# Redesigning an antibody against TolA, swap by swap

Our target is the cell envelope integrity inner membrane protein TolA: MNRKVYLLAATLLIGCQGNDQQSQKQKQEFRVVNSWANDFINAVMGDFSDINEYAGRSCTIRVHQPKGSHKITGMRVVEGDTRLCIAATKAIQAASDKGVLPLTPGPVGEEFPLDINP

Our starting antibody Fv, numbered sequentially along each of VH and VL, is: VH: EVQLVESGGGVVQPGRSLRLSCAASGFTFSSYAMHWVRQAPGKGPEWVAVIYGDGDEKHSADSVKGRFTISRDNSFNTLYLQMNSLGPEDTAVYYCARDKEEDDWFFIPGVFDFWGQGTLVTVSS VL: QSVLTQPPSVSGAPGQRVTISCTGSSSNNLADLYVHWYQQLPGRAPKLLIFDNNKRPSGVPDRFSGSKSGTSASLAITGLQTEDEAYYYCQSNGDSVNRFVFGGGTKVTVL

A model of the two together, with the target as the first chain:
């Protein structure tokens, strides 16, 4: 069973071609975003011990986190299984309250989607 | 200041159709998910359908799926319920209800913070 | 047959406390869900009374309070007044099809 939470950053939707500097910049930004996404997921999982009870369900939450802050200022459930979504918002809030969420990197906006698919 | 005014109810024979309307005012209609909720005589409310602010996402209860269609016109601040193939089990007061969900940031959908006064639908032979 | 179970009636004298329970079924229990409460005065539409288990909207007196423990939710009315005579409904989320579900209602009678 995969405990994967997928994080999509809207700031990486730029389609660029044929430029070696642009391609290398996009590769670097992709690595930065993936590393940050893994750190974010790990921070949230620290307060989500019962996530396996939601296997096969999904939830999409839009999160707002100001640049330079380890804390969020808001969440909005977009869609998904209501029980998972409630549990996920509690886990994210707990991580935020503890100040353990990573800072958002430059390529990621202050509002980003978090896809949770245990 | 929030107002929700339902209309279009009446007495109809089984198998017929009705279209309900709900005129909204006093808030930014397009920012809110809107619901129809019905209440049969002597019973508790029953959720019927939801449509989200952009109008593209909508869901309905199993009891009305395929027969009822929720829609909205954000330019006229109006919510609709098209009811087809009506039966006696559809007899109820139909309420337009606003989901408390806003563009504000702390929402789990499904809190009905304002209700209209309802419109009565009677399905009778 | 309501998805959420409430007692059909409760009663109390003015000034007393009454409570109304709300429980889900085994297939839709209230654990890890938010529960909301509505007051329906005779001949009127329901009005939101309590949301997210225990939060009061602006304008709702603090003699109304909500709580949830495990699979059971409760609405309490303290300092019962004659105008509190009404039906009270609990409501929560359901499943992916029947997304929002209500109790059958409790009539509060003020003696």
């Amino acid at each position: 069973m995969n405990r994967k939470v997928y994080l999509l950053a809207a700031t990486l939707l730029i389609g660029c071609q044929g430029n070696d500097q642009q391609s290398q910049k996009q590769k670097q930004e992709f690595r930065v975003v993936n590393s940050w996404a893994n750190d974010f997921i790990n921070a949230v999982m620290g307060d989500f011990s019962d996530i396996n009870e939601y296997a096969g369900r999904s939830c999409t939450i839009r999160v707002h986190q100001p640049k330079g802050s380890h804390k969020i200022t808001g969440m909005r459930v977009v869609e998904g299984d209501t029980r998972l979504c409630i549990a996920a918002t509690k886990a994210i809030q707990a991580a935020s309250d503890k100040g353990v969420l990573p800072l958002t990197p430059g390529p990621v906006g202050e509002e980003f989607p978090l896809d949770i698919n245990p | 200041e929030v107002q929700l005014v339902e209309s279009g109810g009446g007495v109809v024979q089984p198998g017929r159709s009705l279209r309900l309307s709900c005129a909204a005012s006093g808030f930014t209609f397009s920012s809110y998910a809107m619901h129809w909720v019905r209440q049969a005589p002597g019973k508790g409310p029953e959720w019927v359908a939801v449509i989200y602010g952009d109008g593209d996402e909508k869901h309905s209860a199993d009891s009305v799926k395929g027969r009822f269609t929720i829609s909205r016109d954000n330019s006229f601040n109006t919510l609709y319920l098209q009811m087809n193939s009506l039966g006696p089990e559809d007899t109820a007061v139909y309420y337009c209800a606003r989901d408390k969900e806003e563009d504000d940031w702390f929402f789990i959908p499904g809190v009905f913070d304002f209700w209209g006064q309802g419109t009565l639908v009677t399905v009778s032979s | 047959q309501s998805v959420l179970t409430q007692p059909p009636s409760v009663s109390g004298a003015p000034g007393q406390r009454v409570t109304i329970s709300c429980t889900g079924s085994s297939s839709n229990n209230l654990a890890d869900l938010y529960v909301h409460w509505y007051q329906q005065l005779p001949g009127r539409a329901p009005k939101l009374l309590i949301f997210d288990n225990n939060k009061r909207p602006s304008g709702v007196p603090d003699r109304f309070s909500g709580s949830k423990s495990g699979t059971s939710a409760s609405l309490a009315i303290t300092g019962l007044q004659t105008e509190d005579e009404a039906y009270y409904y609990c409501q929560s989320n359901g499943d992916s099809v029947n997304r929002f579900v209500f109790g059958g209602g409790t009539k509060v009678t003020v003696l």

Every structure and outcome here is a model's prediction, and none has been checked at the bench.

## Round 1: VH Phe106Leu

We begin with VH Phe106Leu, in CDR-H3, and the swap is predicted to strengthen binding. The phenylalanine lies against TolA Gly74 and makes a backbone hydrogen bond with Met75. The leucine instead nestles against TolA Met75 and Thr89, spanning a strand and a helix, while the backbone bond passes to VH Phe107. VH Trp105 also shifts, trading TolA Arg76 and Glu111 for Thr73 and Gln93.

The smaller side chain may let the loop settle differently along the strand. This becomes the running best.

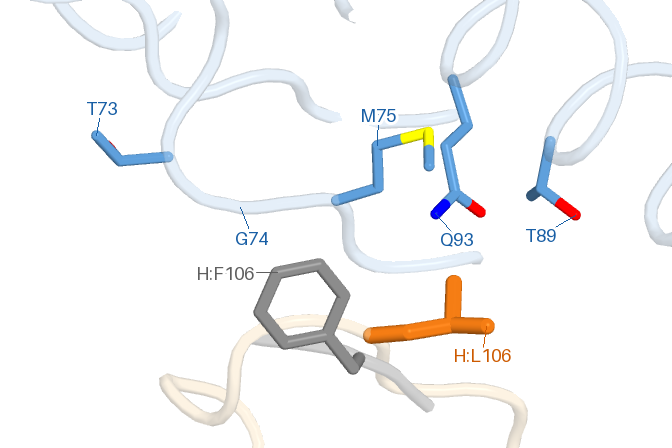
VH Phe106Leu, with the old side chain in gray, the new one in orange, and TolA Thr73, Gly74, Met75, Thr89 and Gln93 in blue. Dashes in these pictures mark polar contacts in a single prediction; the discussion ignores those that don't recur across predictions.

## Round 2: VH Glu101Pro and VL Asn93His

Next come VH Glu101Pro and VL Asn93His together, giving a design that is more likely to bind, by the model. VH position 101, in CDR-H3, has no lasting contact with TolA before or after. In CDR-L3, the histidine rests against TolA Thr82, as the asparagine does.

Proline might stiffen its loop, or the histidine ring might fit the threonine better, but we cannot assign the credit. Both swaps go forward.

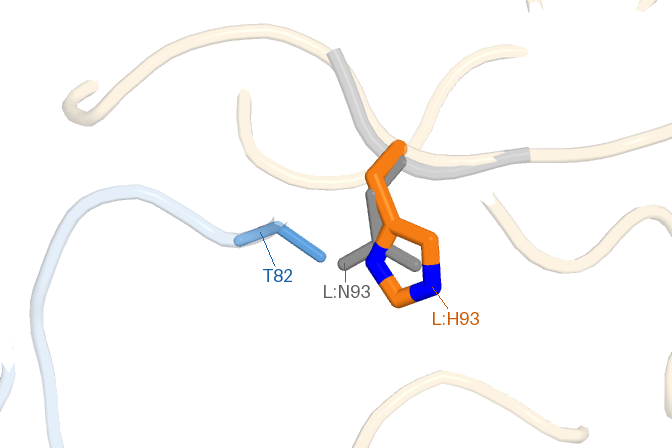
VL Asn93His beside TolA Thr82.

## Round 3: VL Tyr34Arg

In CDR-L1, VL Tyr34Arg is predicted to weaken binding sharply. The tyrosine leans on Ile86 of the TolA helix, whereas with arginine the model cannot place the antibody reliably. A long, positively charged side chain may be a poor neighbor for that hydrophobic spot, though we have no trustworthy structure to check. The running best stands.

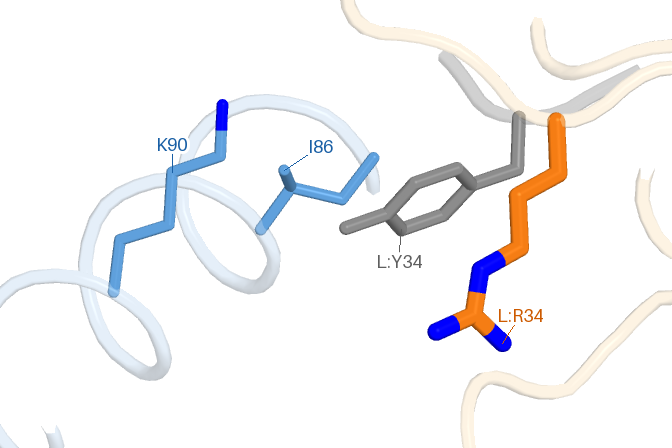
VL Tyr34Arg with TolA Ile86 and Lys90.

## Round 4: VH Pro109Trp

With VH Pro109Trp, the antibody is far less likely to bind, by the model. This CDR-H3 proline touches TolA Val77, and the tryptophan variant yields no dependable arrangement of the complex. Perhaps the loop needs proline's constrained backbone, or has no room for a large ring. We keep the proline.

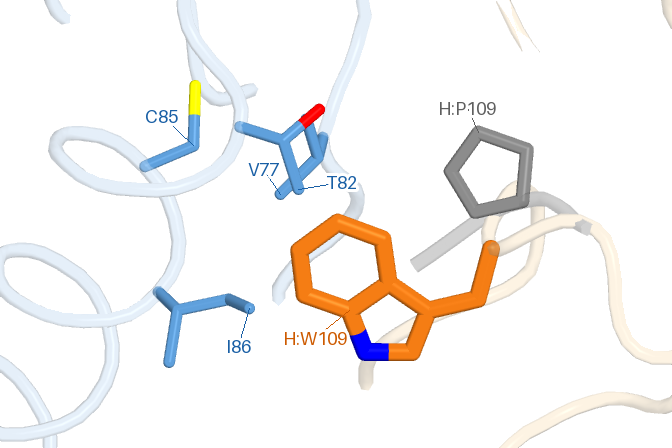
VH Pro109Trp laid onto the earlier design's pose, with TolA Val77, Thr82, Cys85 and Ile86.

## Round 5: VL Tyr34Phe

Now take VL Tyr34Phe, which removes just a hydroxyl group and is predicted to weaken binding. The ring still meets TolA Ile86. Elsewhere, VH Trp105 gains contact with TolA Met75, and VL Arg99 hydrogen-bonds to the backbone of TolA Val78.

Those contacts don't explain the setback, although the comparison suggests that the hydroxyl has some value. Tyrosine stays.

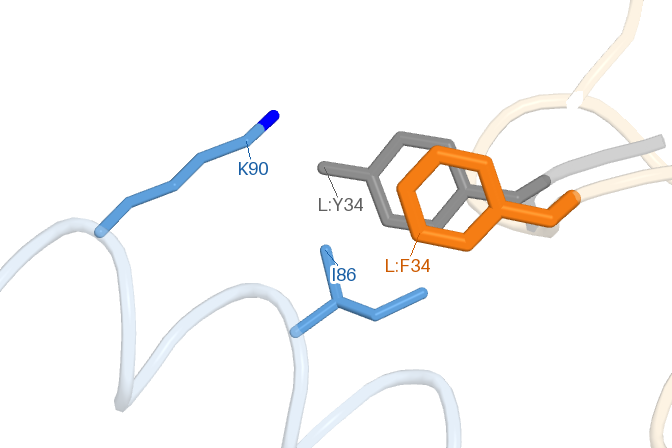
VL Tyr34Phe with TolA Ile86 and Lys90.

## Round 6: VL Leu33Tyr

One position earlier in CDR-L1, VL Leu33Tyr makes binding much less likely, by the model. Both side chains sit against TolA Thr82 and Arg83, but the surroundings change. VL Asn28 loses its hydrogen bond to TolA Arg83, and VH Pro109 leaves TolA Val77.

Other changes look helpful: VH Tyr52 and VH Asp54 engage TolA Arg76, VH His59 bonds to the backbone of TolA Val78, and VH Glu57 moves away from the similarly charged TolA Glu79. The bulkier ring may nudge the antibody into a poorer fit, but the contacts leave that open. We keep leucine.

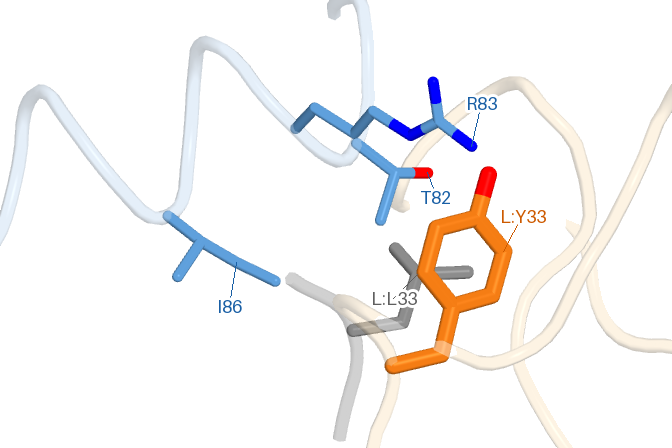
VL Leu33Tyr with TolA Thr82, Arg83 and Ile86.

## Round 7: VH Pro109Ile

Back in CDR-H3, the prediction for VH Pro109Ile is greatly weakened binding. Where proline meets TolA Val77, isoleucine leaves the model unsure how the partners fit together. Since both hydrophobic replacements fare badly, proline's compact shape or backbone constraint probably matters more than greasiness. The running best is unchanged.

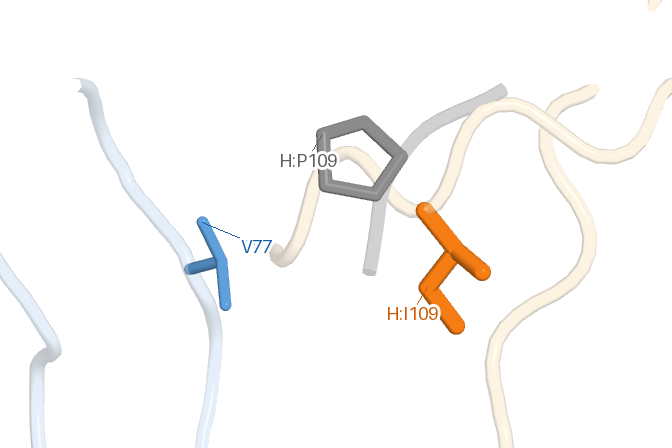
VH Pro109Ile superimposed on the earlier design's pose, beside TolA Val77.

## Round 8: VH Ile108Thr

Next door, VH Ile108Thr leaves the design far less likely to bind, by the model. Isoleucine makes a hydrophobic contact with TolA Val77, and with threonine no reliable binding geometry emerges. Threonine is similarly branched but smaller and polar, so a plausible reading is that this site needs nonpolar surface. Isoleucine remains.

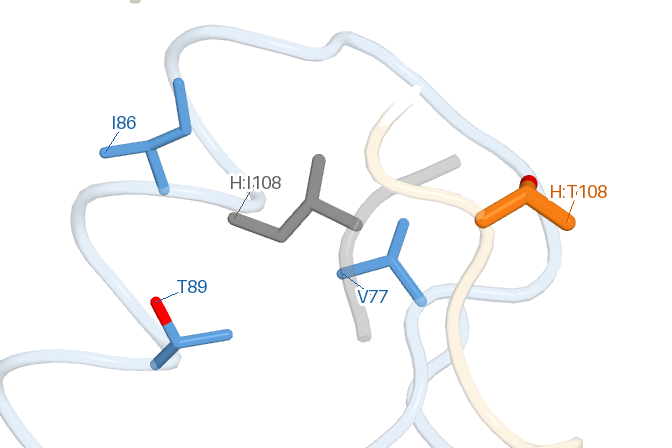
VH Ile108Thr laid onto the earlier design's pose, with TolA Val77, Ile86 and Thr89.

## Round 9: VL Arg99Trp

Over in CDR-L3, VL Arg99Trp is predicted to weaken binding. The arginine has no consistent partner on TolA, while tryptophan lies against Val78 and Glu79. VH Glu57 gains a salt bridge to TolA Arg62 and VH His59 reaches TolA Val78 and Glu79, while VH Pro109 parts from TolA Val77.

Notice that added contacts need not mean a better design, and these offer no clear cause for the decline. We set the swap aside.

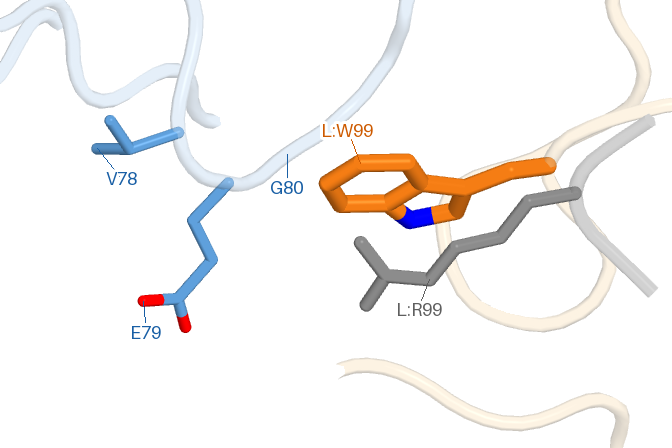
VL Arg99Trp with TolA Val78, Glu79 and Gly80.

## Round 10: VH Glu102Leu and VL Ala31Ser

Pair VH Glu102Leu with VL Ala31Ser, and predicted binding weakens greatly. The CDR-H3 glutamate forms a salt bridge with TolA Arg76, which leucine only grazes. In CDR-L1, alanine has no stable contact and serine just brushes TolA Arg83. VH Ile108 also picks up TolA Ile86.

The lost charge pair is the natural suspect, but neither swap is tested alone. Neither goes forward.

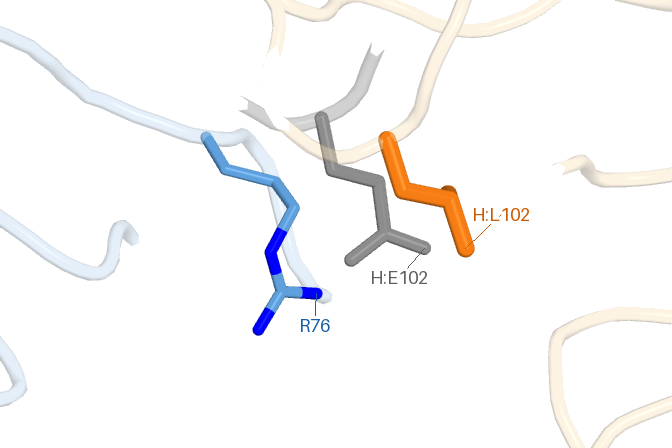
VH Glu102Leu beside TolA Arg76.

## Round 11: VL Tyr34Ser

With VL Tyr34Ser, the design is about as likely to bind as the running best, by the model. Serine gives up the contact with TolA Ile86, and VH Pro109 loses TolA Val77. In exchange, VH Tyr52 and VH Asp54 engage TolA Arg76, and the backbone of VL Gly94 bonds to TolA Thr82.

So the ring appears dispensable. Tyrosine and serine share an uncharged hydroxyl that phenylalanine and arginine lack, which may be the preference here, though the new contacts could also compensate. The running best keeps tyrosine.

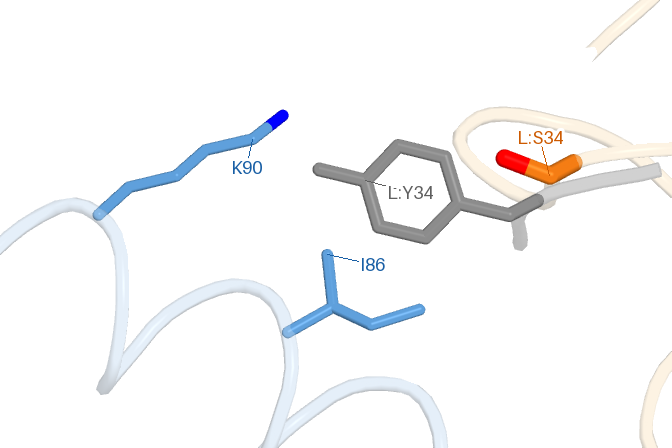
VL Tyr34Ser with TolA Ile86 and Lys90.

## Round 12: VH Trp105Val and VH Phe107Arg

Together, VH Trp105Val and VH Phe107Arg are predicted to weaken binding severely. Valine keeps TolA Ile72 and adds Gly74, but lacks tryptophan's reach to Thr73 and Gln93. Arginine, like phenylalanine, lies along TolA Arg76, but now positive charge sits beside positive charge.

The backbone bonds to TolA Met75 and Val77 survive, which points to the side chains: lost packing, repulsion, or both. We retain the aromatic residues.

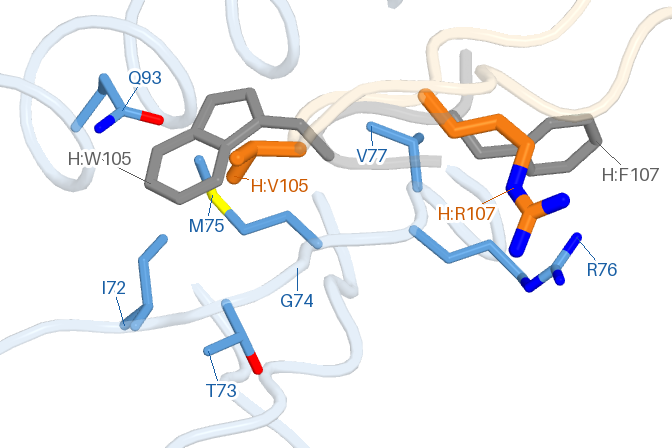
VH Trp105Val and VH Phe107Arg with TolA Ile72 through Val77 and Gln93.

## Round 13: VL Asp95Gln

In CDR-L3, VL Asp95Gln makes the antibody more likely to bind, by the model. Aspartate has no persistent contact, whereas glutamine hydrogen-bonds to TolA Thr82 through its backbone. The backbones of VL Gly94 and VL Ser96 join in. VH Trp105 gains packing with TolA Met75, while VH Pro109 loses TolA Val77.

Because the new bonds use the loop's backbone, the effect is probably indirect, with removal of a negative charge perhaps letting the loop approach TolA near Asp81. This is our new running best.

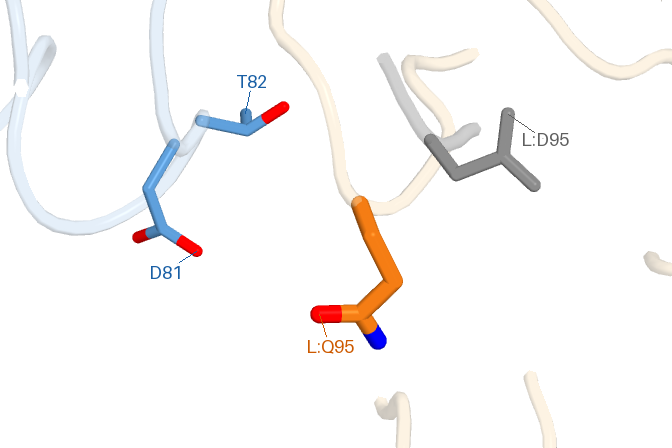
VL Asp95Gln with TolA Asp81 and Thr82.

## Round 14: VH Phe107Asp and VL Leu33Gly

Combining VH Phe107Asp with VL Leu33Gly makes binding far less likely, by the model. Beforehand, the phenylalanine covers TolA Arg76 and pairs its backbone with Met75 and Val77, while the leucine touches TolA Arg83. Afterward, the complex is too uncertain to interpret.

Aspartate might seem a good partner for arginine, but both swaps remove packing surface, and glycine may loosen CDR-L1. We can't separate these effects, and we keep neither swap.

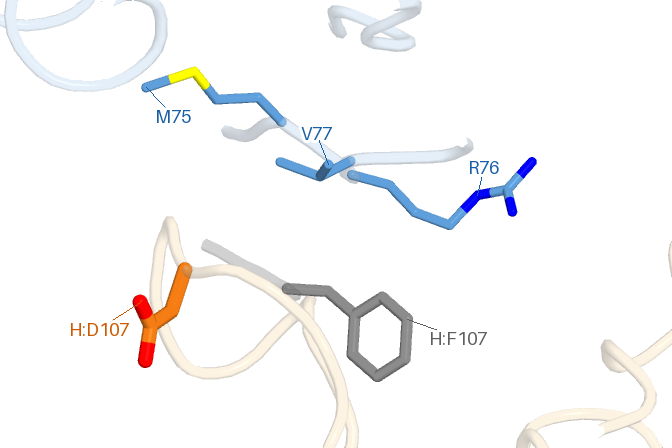
VH Phe107Asp laid onto the earlier design's pose, with TolA Met75, Arg76 and Val77.

## Together: VH Glu101Pro, VH Phe106Leu, VL Asn93His and VL Asp95Gln

The overall best comes from round 13. It has a confidently predicted interface and is far more likely to bind than our starting antibody, by the model.

Here is its sequence: VH: EVQLVESGGGVVQPGRSLRLSCAASGFTFSSYAMHWVRQAPGKGPEWVAVIYGDGDEKHSADSVKGRFTISRDNSFNTLYLQMNSLGPEDTAVYYCARDKPEDDWLFIPGVFDFWGQGTLVTVSS VL: QSVLTQPPSVSGAPGQRVTISCTGSSSNNLADLYVHWYQQLPGRAPKLLIFDNNKRPSGVPDRFSGSKSGTSASLAITGLQTEDEAYYYCQSHGQSVNRFVFGGGTKVTVL

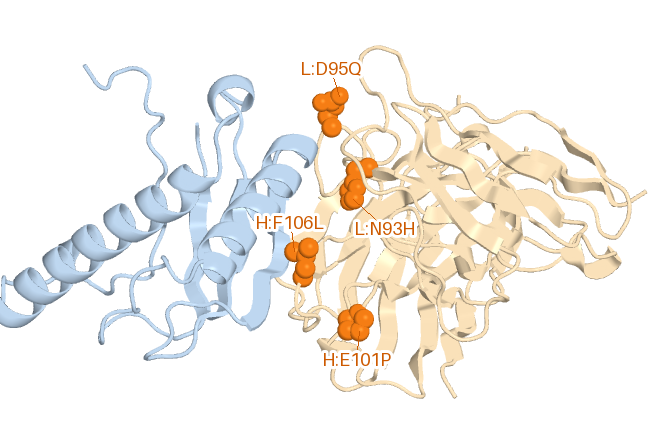
The whole final complex, with TolA in pale blue, the antibody in pale orange, and side chains that differ from the start as orange spheres.

So what does TolA want from a binder? Along its strand, the predictions favor a CDR-H3 that pairs backbone to backbone with Met75 and Val77. They favor a large aromatic at VH 105, leucine over phenylalanine at VH 106, and an uncharged ring at VH 107, followed by a hydrophobic VH Ile108. VH Pro109 probably serves loop shape, since its own contact is dispensable. An acid at VH 102 also looks worth keeping, although the evidence for VH 102, 105 and 107 comes from paired swaps.

Around TolA Thr82, Arg83 and Ile86, the predictions favor leucine at VL 33, tyrosine or serine at VL 34, and a neutral glutamine at VL 95, with CDR-L3 close enough for backbone hydrogen bonds. VL Asn28, Asn29 and Asp32 supply polar partners for TolA Arg83.

They argue against arginine facing TolA Arg76 or Ile86, against bulkier residues at VH 109, VL 33 or VL 99, and against making the hydrophobic stretch of CDR-H3 polar.